# Shaping a minibinder against a universal stress protein

The target was a universal stress protein from Actinomycetes, possibly a single domain of it: MTIVGVDTGSRSLREADHLIHDLVDRLRLPVVACTHLIRGARPHVAVSLEFDGPWSELVDFTAGVAVGADRSGPPDLSAAAVEALAQHRVSGRAVVFPGSGGLTGGVRVGDVLARSPITRFQVIGGPDQPGPDDVLDTRDHLRPEWQAGELVLAVTPAGPGRYAPFEVPNPTPCCADHD

The starting design was a 64-residue minibinder: MTFEEAKRIGSDILERYGLPFSDEEYRYLVNRFDEYYFDSDDPEEVLISFFEKVARILKARRRR

Here is the predicted structure of the unmutated complex.
Amino acid sequence: MTIVGVDTGSRSLREADHLIHDLVDRLRLPVVACTHLIRGARPHVAVSLEFDGPWSELVDFTAGVAVGADRSGPPDLSAAAVEALAQHRVSGRAVVFPGSGGLTGGVRVGDVLARSPITRFQVIGGPDQPGPDDVLDTRDHLRPEWQAGELVLAVTPAGPGRYAPFEVPNPTPCCADHD
Amino acid sequence: MTFEEAKRIGSDILERYGLPFSDEEYRYLVNRFDEYYFDSDDPEEVLISFFEKVARILKARRRR
């Protein structure tokens, strides 16, 4: 089992998601991959990846990398990669996780709990919790978050017995609801 | 900007839309704002826009 932190200086969650997908495509293994906001003078997004296989030269010398005790790349980026590695499955926003590829379209809440590491829903904008027969309209974009070792998906009510993820694809100010 | 400042701004907006939220909900929203808009030159203006968009999305989803 390999856990790696990688920091290329991503300036948005979209850039970090792209990096994750590129790395996952090249690893060609099942991966758990997360984004981590790095605070400080230059806020940015680092990533962490977990897989069963060796880490290889998937990024160049301009990236920060942390694997076990090994560090490489520019000092600020490698320090952020260490932080991302340390936060893996502790905090952070999950982009790829077990079962994530099969959770598309409308799915039953019970199936989300049965087919993925998601164990809890945080409802924004309503008092009720989803029941197992309620439907989650995934919008093909599930980004649960690690909270104290638990993987939690934030959702909003979206009609009787229906929920949608709080985070929408391509989060821009003007267009999220029209898709 | 502190959590308390962000919550005050957000609550002023959400109350106008009839959306009273708990502290837990405000903590979630402010954290999402930080992740979405950490590279903003004017975080207060962007925070106002963020909460207005949240309010409109929630109202639209309720009508369905």
């Amino acid at each position: 089992m390999t856990i790696v932190g990688v920091d290329t200086g991503s300036r948005s969650l979209r850039e970090a998601d792209h990096l994750i997908h590129d790395l996952v495509d090249r690893l060609r293994l099942p991966v758990v991959a997360c984004t981590h906001l790095i605070r400080g003078a230059r806020p940015h997004v680092a990533v962490s990846l977990e897989f069963d296989g060796p880490w290889s030269e998937l990024v160049d010398f301009t990236a920060g990398v942390a694997v076990g005790a090994d560090r490489s790349g520019p000092p600020d980026l490698s320090a952020a990669a260490v932080e991302a590695l340390a936060q893996h499955r502790v905090s952070g926003r999950a982009v790829v996780f077990p079962g994530s590829g099969g959770l598309t379209g409308g799915v039953r809440v019970g199936d989300v709990l049965a087919r993925s590491p998601i164990t809890r829903f945080q409802v924004i904008g309503g008092p009720d919790q989803p029941g197992p027969d309620d439907v989650l309209d995934t919008r093909d974009h599930l980004r649960p978050e690690w909270q104290a070792g638990e993987l939690v998906l934030a959702v909003t009510p979206a009609g009787p017995g229906r929920y949608a993820p709080f985070e929408v694809p391509n989060p821009t100010p003007c267009c999220a609801d029209h898709d | 900007m502190t959590f308390e400042e962000a919550k005050r701004i957000g609550s002023d907006i959400l109350e106008r839309y009839g959306l009273p939220f708990s502290d837990e909900e405000y903590r979630y929203l402010v954290n999402r704002f930080d992740e979405y808009y950490f590279d903003s030159d004017d975080p207060e203006e962007v925070l106002i826009s963020f909460f207005e968009k949240v309010a409109r999305i929630l109202k639209a989803r309720r009508r369905r």

The binder's helices 2 and 3 lay over a largely nonpolar target surface formed by I124, A154 and T156 in strands and F166 in a loop. Beside it were the target's charged R93, E145 and E167, while the binder loop after helix 2 reached toward target L37, P43 and H44. All structures here were modeled, and the binding outcomes are predictions drawn from them, not measurements.

## The binder's tail and the surface around target F166

With R64Q, the binder was predicted to rank alongside the starting design. Arginine and glutamine at this terminal position both only grazed target A158, G159 and P160, so the charge seemed to contribute little. The replacement was not kept.

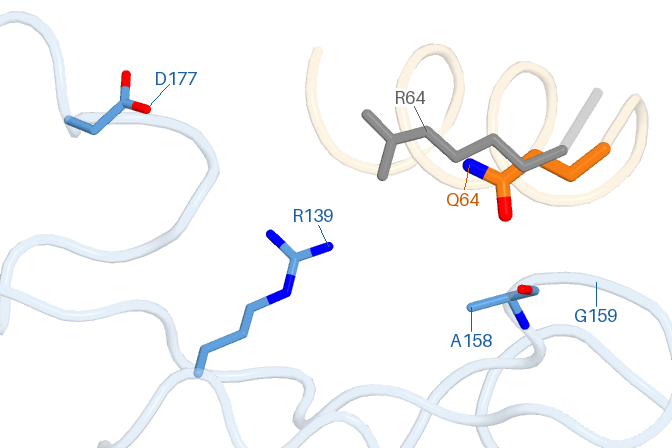
R64Q near target R139, A158 and G159, with the old side chain gray, the new one orange and target residues blue. In every panel, a dashed line is a polar contact in that particular model; the text goes by what most predictions agree on, which may be fewer bonds.

N31K left the binder equally good in the prediction. The asparagine in helix 2 had no steady partner, whereas lysine formed a salt bridge with target E145. Exposed ion pairs often barely repay the cost of shedding water, which may explain the tie. It too was set aside.

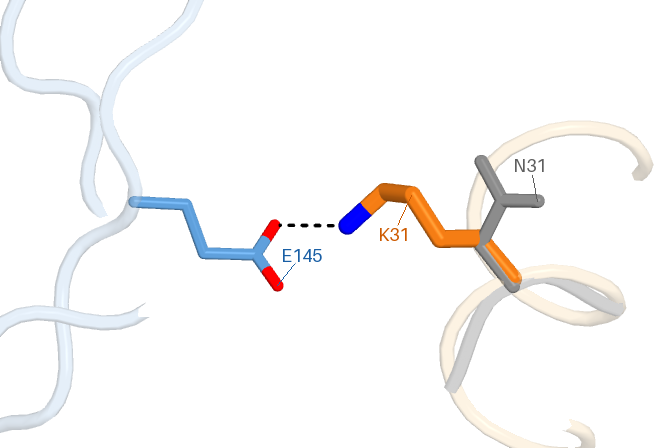
N31K beside target E145.

Predicted binding with L29F, R32F, I57F and R64V worsened sharply, and the complex could not be modeled reliably. In helix 2, L29 and R32 had both rested on target F166, with R32 also pairing with target E145 and E167. The new rings may have crowded this surface, and phenylalanine could not replace those salt bridges.

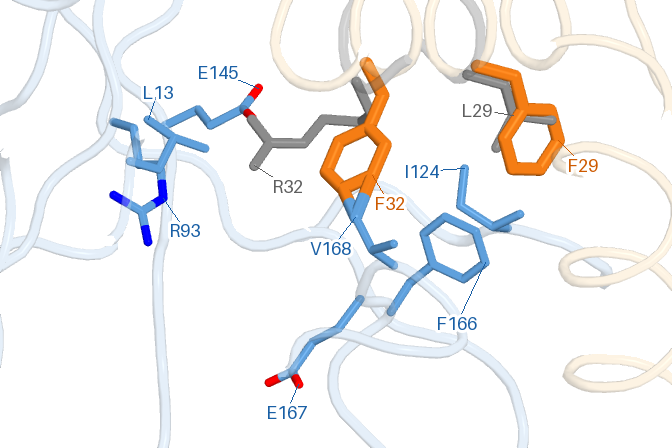
R32F and L29F with target I124, E145, F166 and E167.

For the I57L variant, the predicted strength of binding grew. This helix 3 residue exchanged a glancing contact with target A176 for one with F166, while binder R32 lost its salt bridge to target E167. These contacts hardly explain the gain, though leucine generally suits a helix better than isoleucine does. This became the working design.

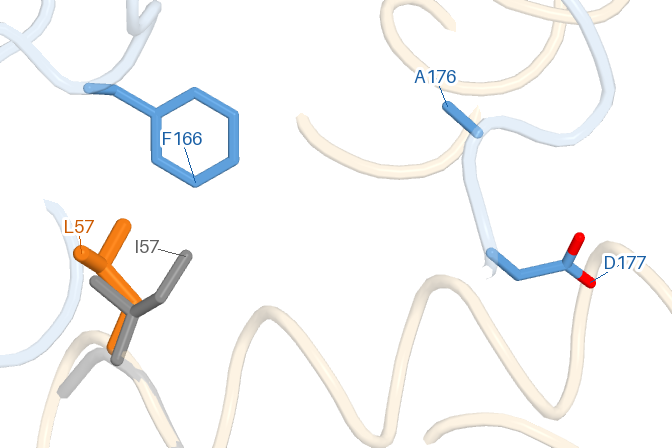
I57L with target F166, A176 and D177.

When E24S, N31K, D34E and R64Q were introduced into the working design, predicted binding improved. In helix 2, K31 lay against target E145 and paired with its charge, E34 preserved the salt bridge to target R39, and S24 still only brushed target Q122. N31K and R64Q had each been neutral in the starting design, so no single replacement could be credited. All four were carried forward.

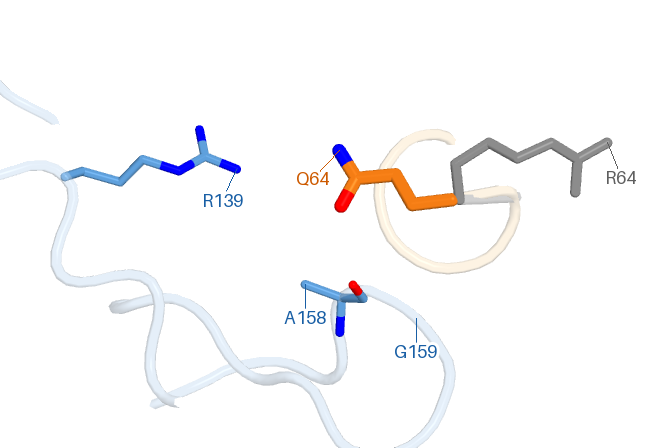
R64Q near target R139, A158 and G159.

## Helix 2 and its flanking loops

The F21H, L29W, Y37L and K53R variant was predicted to engage the target far less strongly than the working design did, with no dependable placement. Binder F21 had covered target I124 and G125, Y37 had hydrogen-bonded to the backbone of target T172, and K53 had touched target D177. Histidine is more polar than phenylalanine, leucine lacks tyrosine's hydroxyl, and tryptophan may have been too large beside target F166.

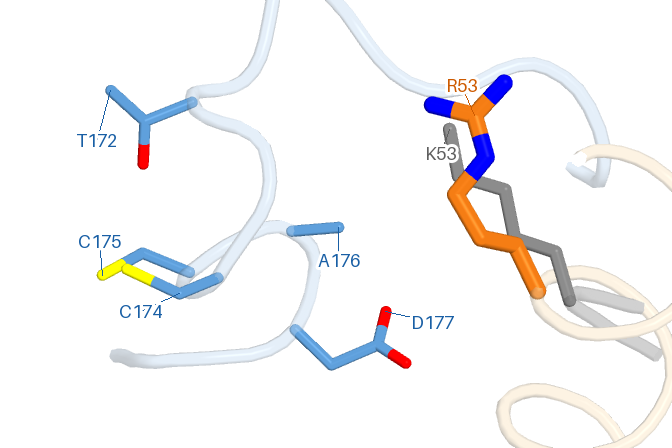
K53R near target T172, C175 and D177.

With E25L, Y28F, F38A and Q64I, the binder likely ranked far below the working design, again without a trustworthy model. Binder E25 had hydrogen-bonded to the backbone of target G125, which a leucine side chain cannot do. Y28 had spanned target Q122, I124, A154 and F166, and now lacked its hydroxyl. Alanine also removed the ring that had nestled among target R11, S12, L37, P43, H44 and V45. Any of these losses could have mattered.

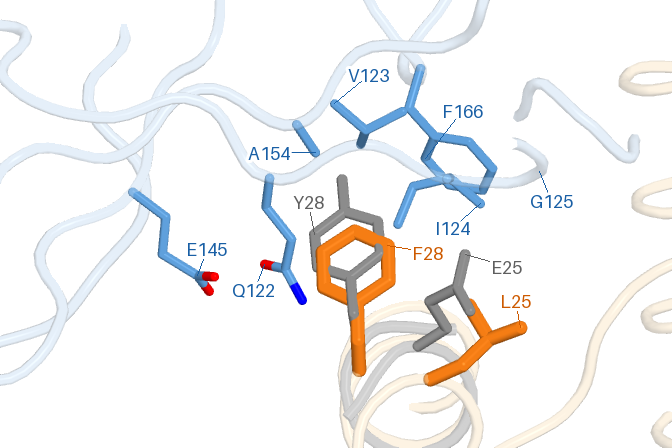
Y28F and E25L with target Q122, I124, G125 and F166.

E35L, Y36D, L57F and R61Q left the binder much weaker in the prediction. Binder Y36 had lain against target L13, E167 and P171, but aspartate scarcely reached L13. In helix 3, glutamine gave up R61's hydrogen bonds to target T156 and the backbones of G159 and P165, bonding to target R139 instead. New packing by L35 on target L13 and by F57 on target T156 and F166 apparently did not compensate.

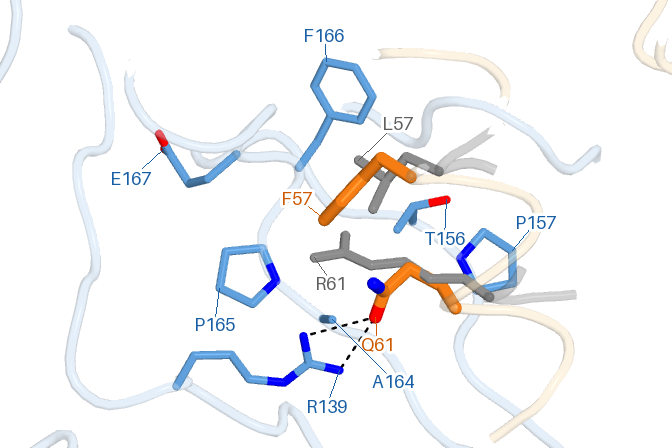
R61Q and L57F with target R139, T156, P165 and F166.

Predicted binding with S24A, R32Y, E34Q and E35A worsened greatly. Tyrosine at binder position 32 still lay on target F166 but lost the salt bridges to E145 and E167. Q34 lost the ion pair with target R39, and A35 was too short to press on target L37. Stripping complementary charges from helix 2 was a plausible cause, and the working design stood.

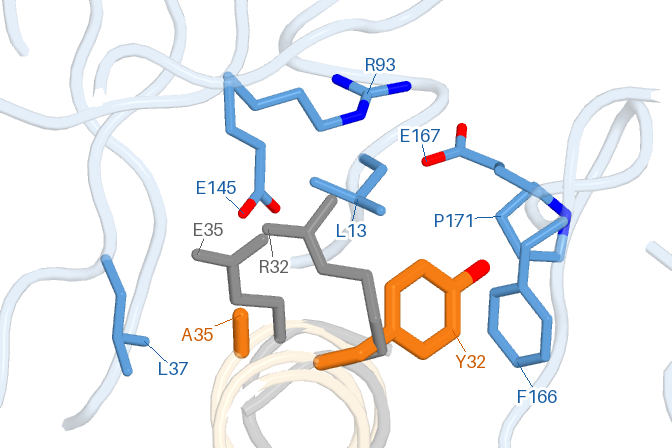
R32Y and E35A with target L37, E145, F166 and E167.

## The loop facing target P43 and H44

For the F21L, F38P, K53M and L57I variant, the predicted strength of binding shrank. Proline retained only target P43 and H44 from the broad footprint of F38. Binder L21 slipped off target I124, M53 left target D177, and I57 had no steady contact. Position 57 was a reasonable suspect, since this reversed a replacement that had helped on its own.

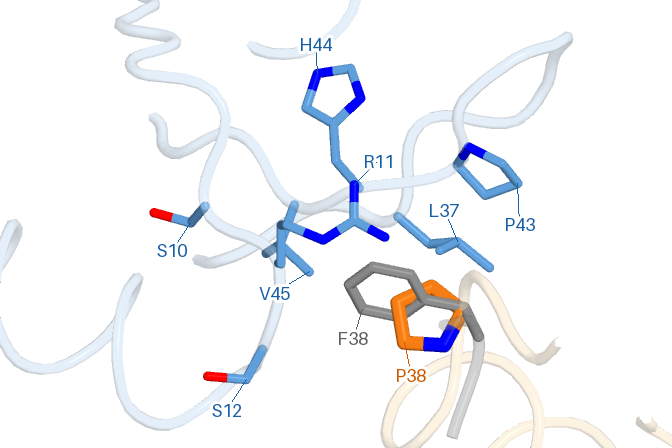
F38P with target R11, L37, P43 and H44.

When L29A, E35R, F38I and Q64T were introduced, predicted binding held steady. Alanine nearly lost touch with target F166, but binder F33 gained contact there. R35 removed a negative charge near target E145 and lay along target L13 and L37, while I38 settled against target R39 and P43. Gains may have offset losses, and the working design was unchanged.

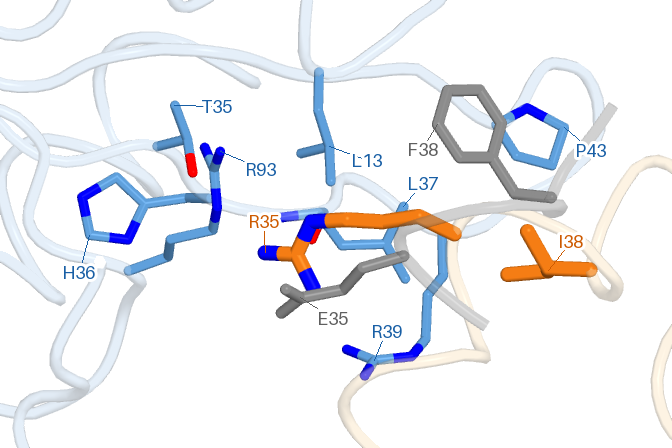
F38I and E35R with target L13, L37, R39 and P43.

The L19F variant was predicted to engage the target as strongly as the working design did. Neither side chain, in the loop before helix 2, made steady contact with the target, so the larger ring had little to contribute. It was not adopted.

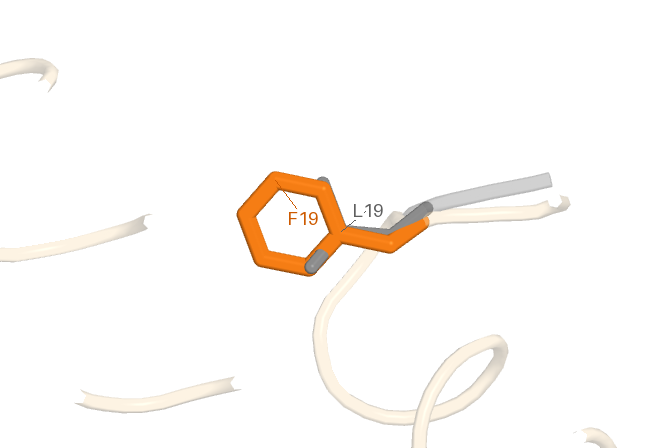
L19F, with no target residue close enough to be drawn.

With S24E, Y36Q, F38P and K53M, the binder likely ranked alongside the working design, which stayed in place. Binder Q36 kept only target P171, M53 also met P171, and P38 again held just target P43 and H44. Extensive as their contacts had been, both aromatic rings proved replaceable in this combination. The tie also suggested that F38P and K53M were not enough to explain the earlier decline.

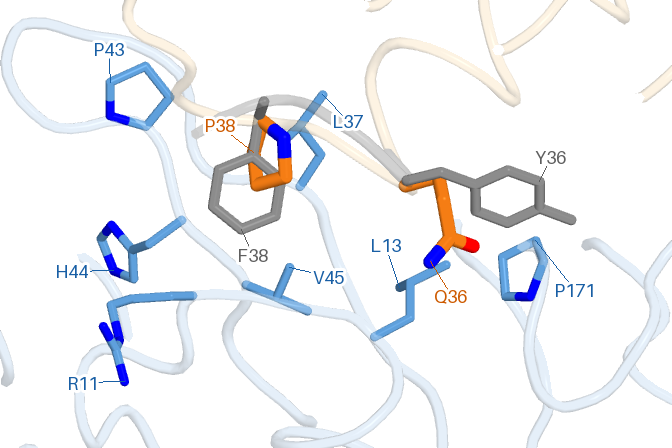
F38P and Y36Q with target L13, P43, H44 and P171.

E35Q, Y36E, F38T and Q64K left the binder much weaker in the prediction. Binder Q35 only skimmed the target, E36 approached the like charge of target E145, and T38 lay on target P43 and T172. The binder shifted, taking Y28 off target I124 and F166 and L29 off F166. Losing this central packing may have cost more than the local changes did.

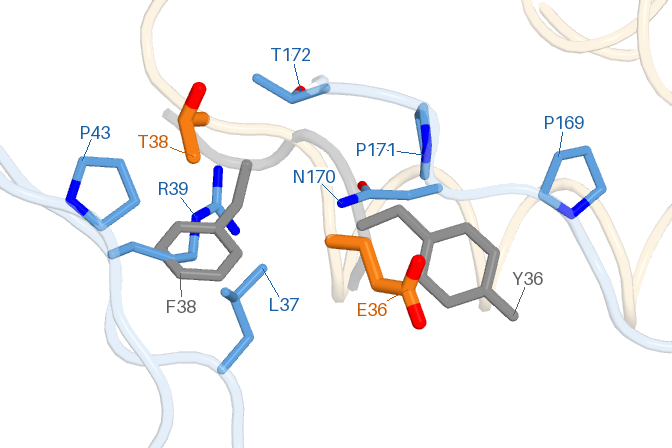
F38T and Y36E with target L37, P43, P171 and T172, the old binder overlaid on the new pose.

## Helix 3 and the charged face of helix 2

Predicted binding with E25T, Y37R, S49K and R61Y worsened sharply. Threonine stayed on target I124 but lost the hydrogen bond to the G125 backbone. Y61 lay across target R139, T156, A158 and A164 without arginine's hydrogen bonds. Binder R37 left target T172 for R39, and K49 found no partner. The binder moved and K31 lost target E145, suggesting that the missing polar contacts had helped hold it in position.

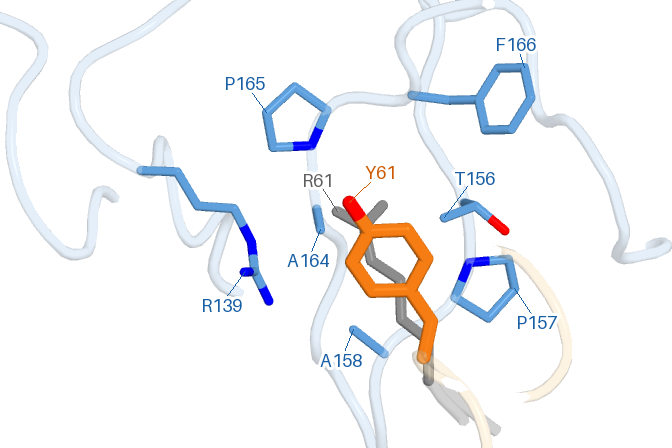
R61Y with target R139, T156, A158 and P165.

For the Y36E variant, the predicted strength of binding persisted. Glutamate at this helix 2 position kept target P171 but gave up L13 and the hydrogen bond to E167, against which binder R32 now packed. This single replacement, which was not retained, showed that the tyrosine was dispensable here and that Y36E alone could not account for the earlier large drop.

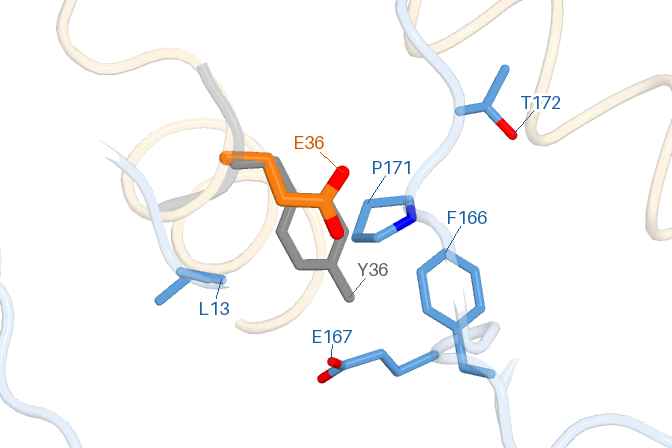
Y36E with target L13, E167 and P171.

When E34D, E35S, F50V and L58M were introduced, predicted binding declined steeply. Binder D34 kept the salt bridge to target R39, and M58 kept target G125 and T156. The smaller S35 loosened from target L37, and V50 no longer reached target F166. Other candidates had lost that F166 contact without penalty, so the contacts did not fully explain the drop. One possibility is that shrinking F50 disturbed the binder's own core.

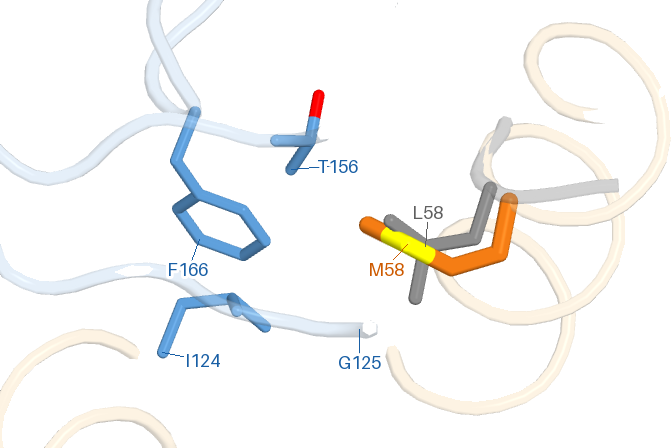
L58M with target I124, G125, T156 and F166.

The L19F, F21L, R32K and A60Y variant was predicted to engage the target more strongly than the working design did. Lysine preserved the salt bridges to target E145 and E167 and the packing on F166. Binder F19 now rested on target G125 as L21 drew back, and L29 and L58 both gained contact with target I124. Y60 had no steady partner. Since L19F alone had been neutral, the gain may have come from joint repacking, and all four replacements were kept.

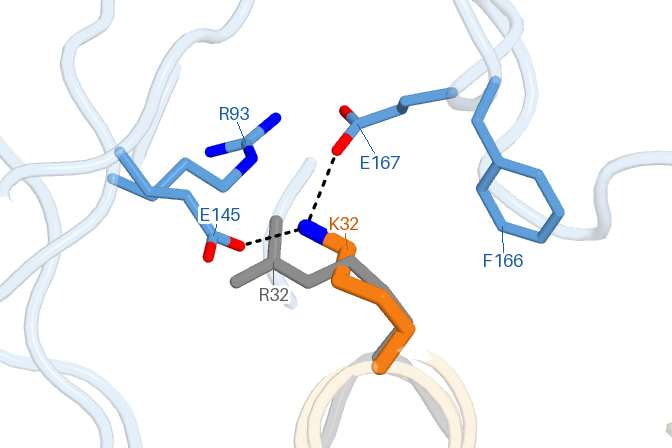
R32K with target R93, E145, F166 and E167.

## The interface as a whole

This last candidate was the best overall, with a confidently modeled interface and far better predicted binding than the starting design. It carried L19F, F21L, E24S, N31K, R32K, D34E, I57L, A60Y and R64Q.

Its sequence was: MTFEEAKRIGSDILERYGFPLSDSEYRYLVKKFEEYYFDSDDPEEVLISFFEKVARLLKYRRRQ

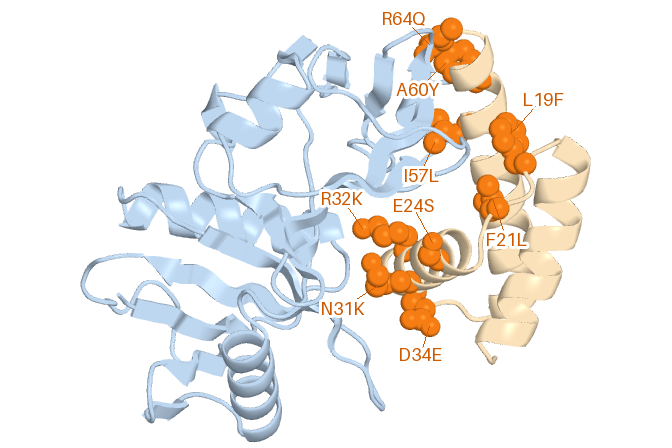
The final complex, with the target pale blue, the binder pale orange and side chains that differ from the start as orange spheres.

The predictions favored a snug nonpolar cover over target I124 and F166, supplied by binder Y28, L29, V54, L57 and L58. Leucine over isoleucine at position 57 was the only gain isolated by a single replacement. Around this center they favored polar partners: a long cation at binder position 32 for target E145 and E167, an acid at 34 for target R39, and E25 and R61 for hydrogen bonds to the target backbone. Those preferences came from grouped replacements and were less certain.

Binder positions 36, 38 and 64 tolerated quite different side chains in some combinations. The changes to avoid, judging by the lowest-ranked candidates, were aromatic rings at 29 or 32, a smaller residue at 50, and removal of the hydrogen-bonding side chains at 25 and 61.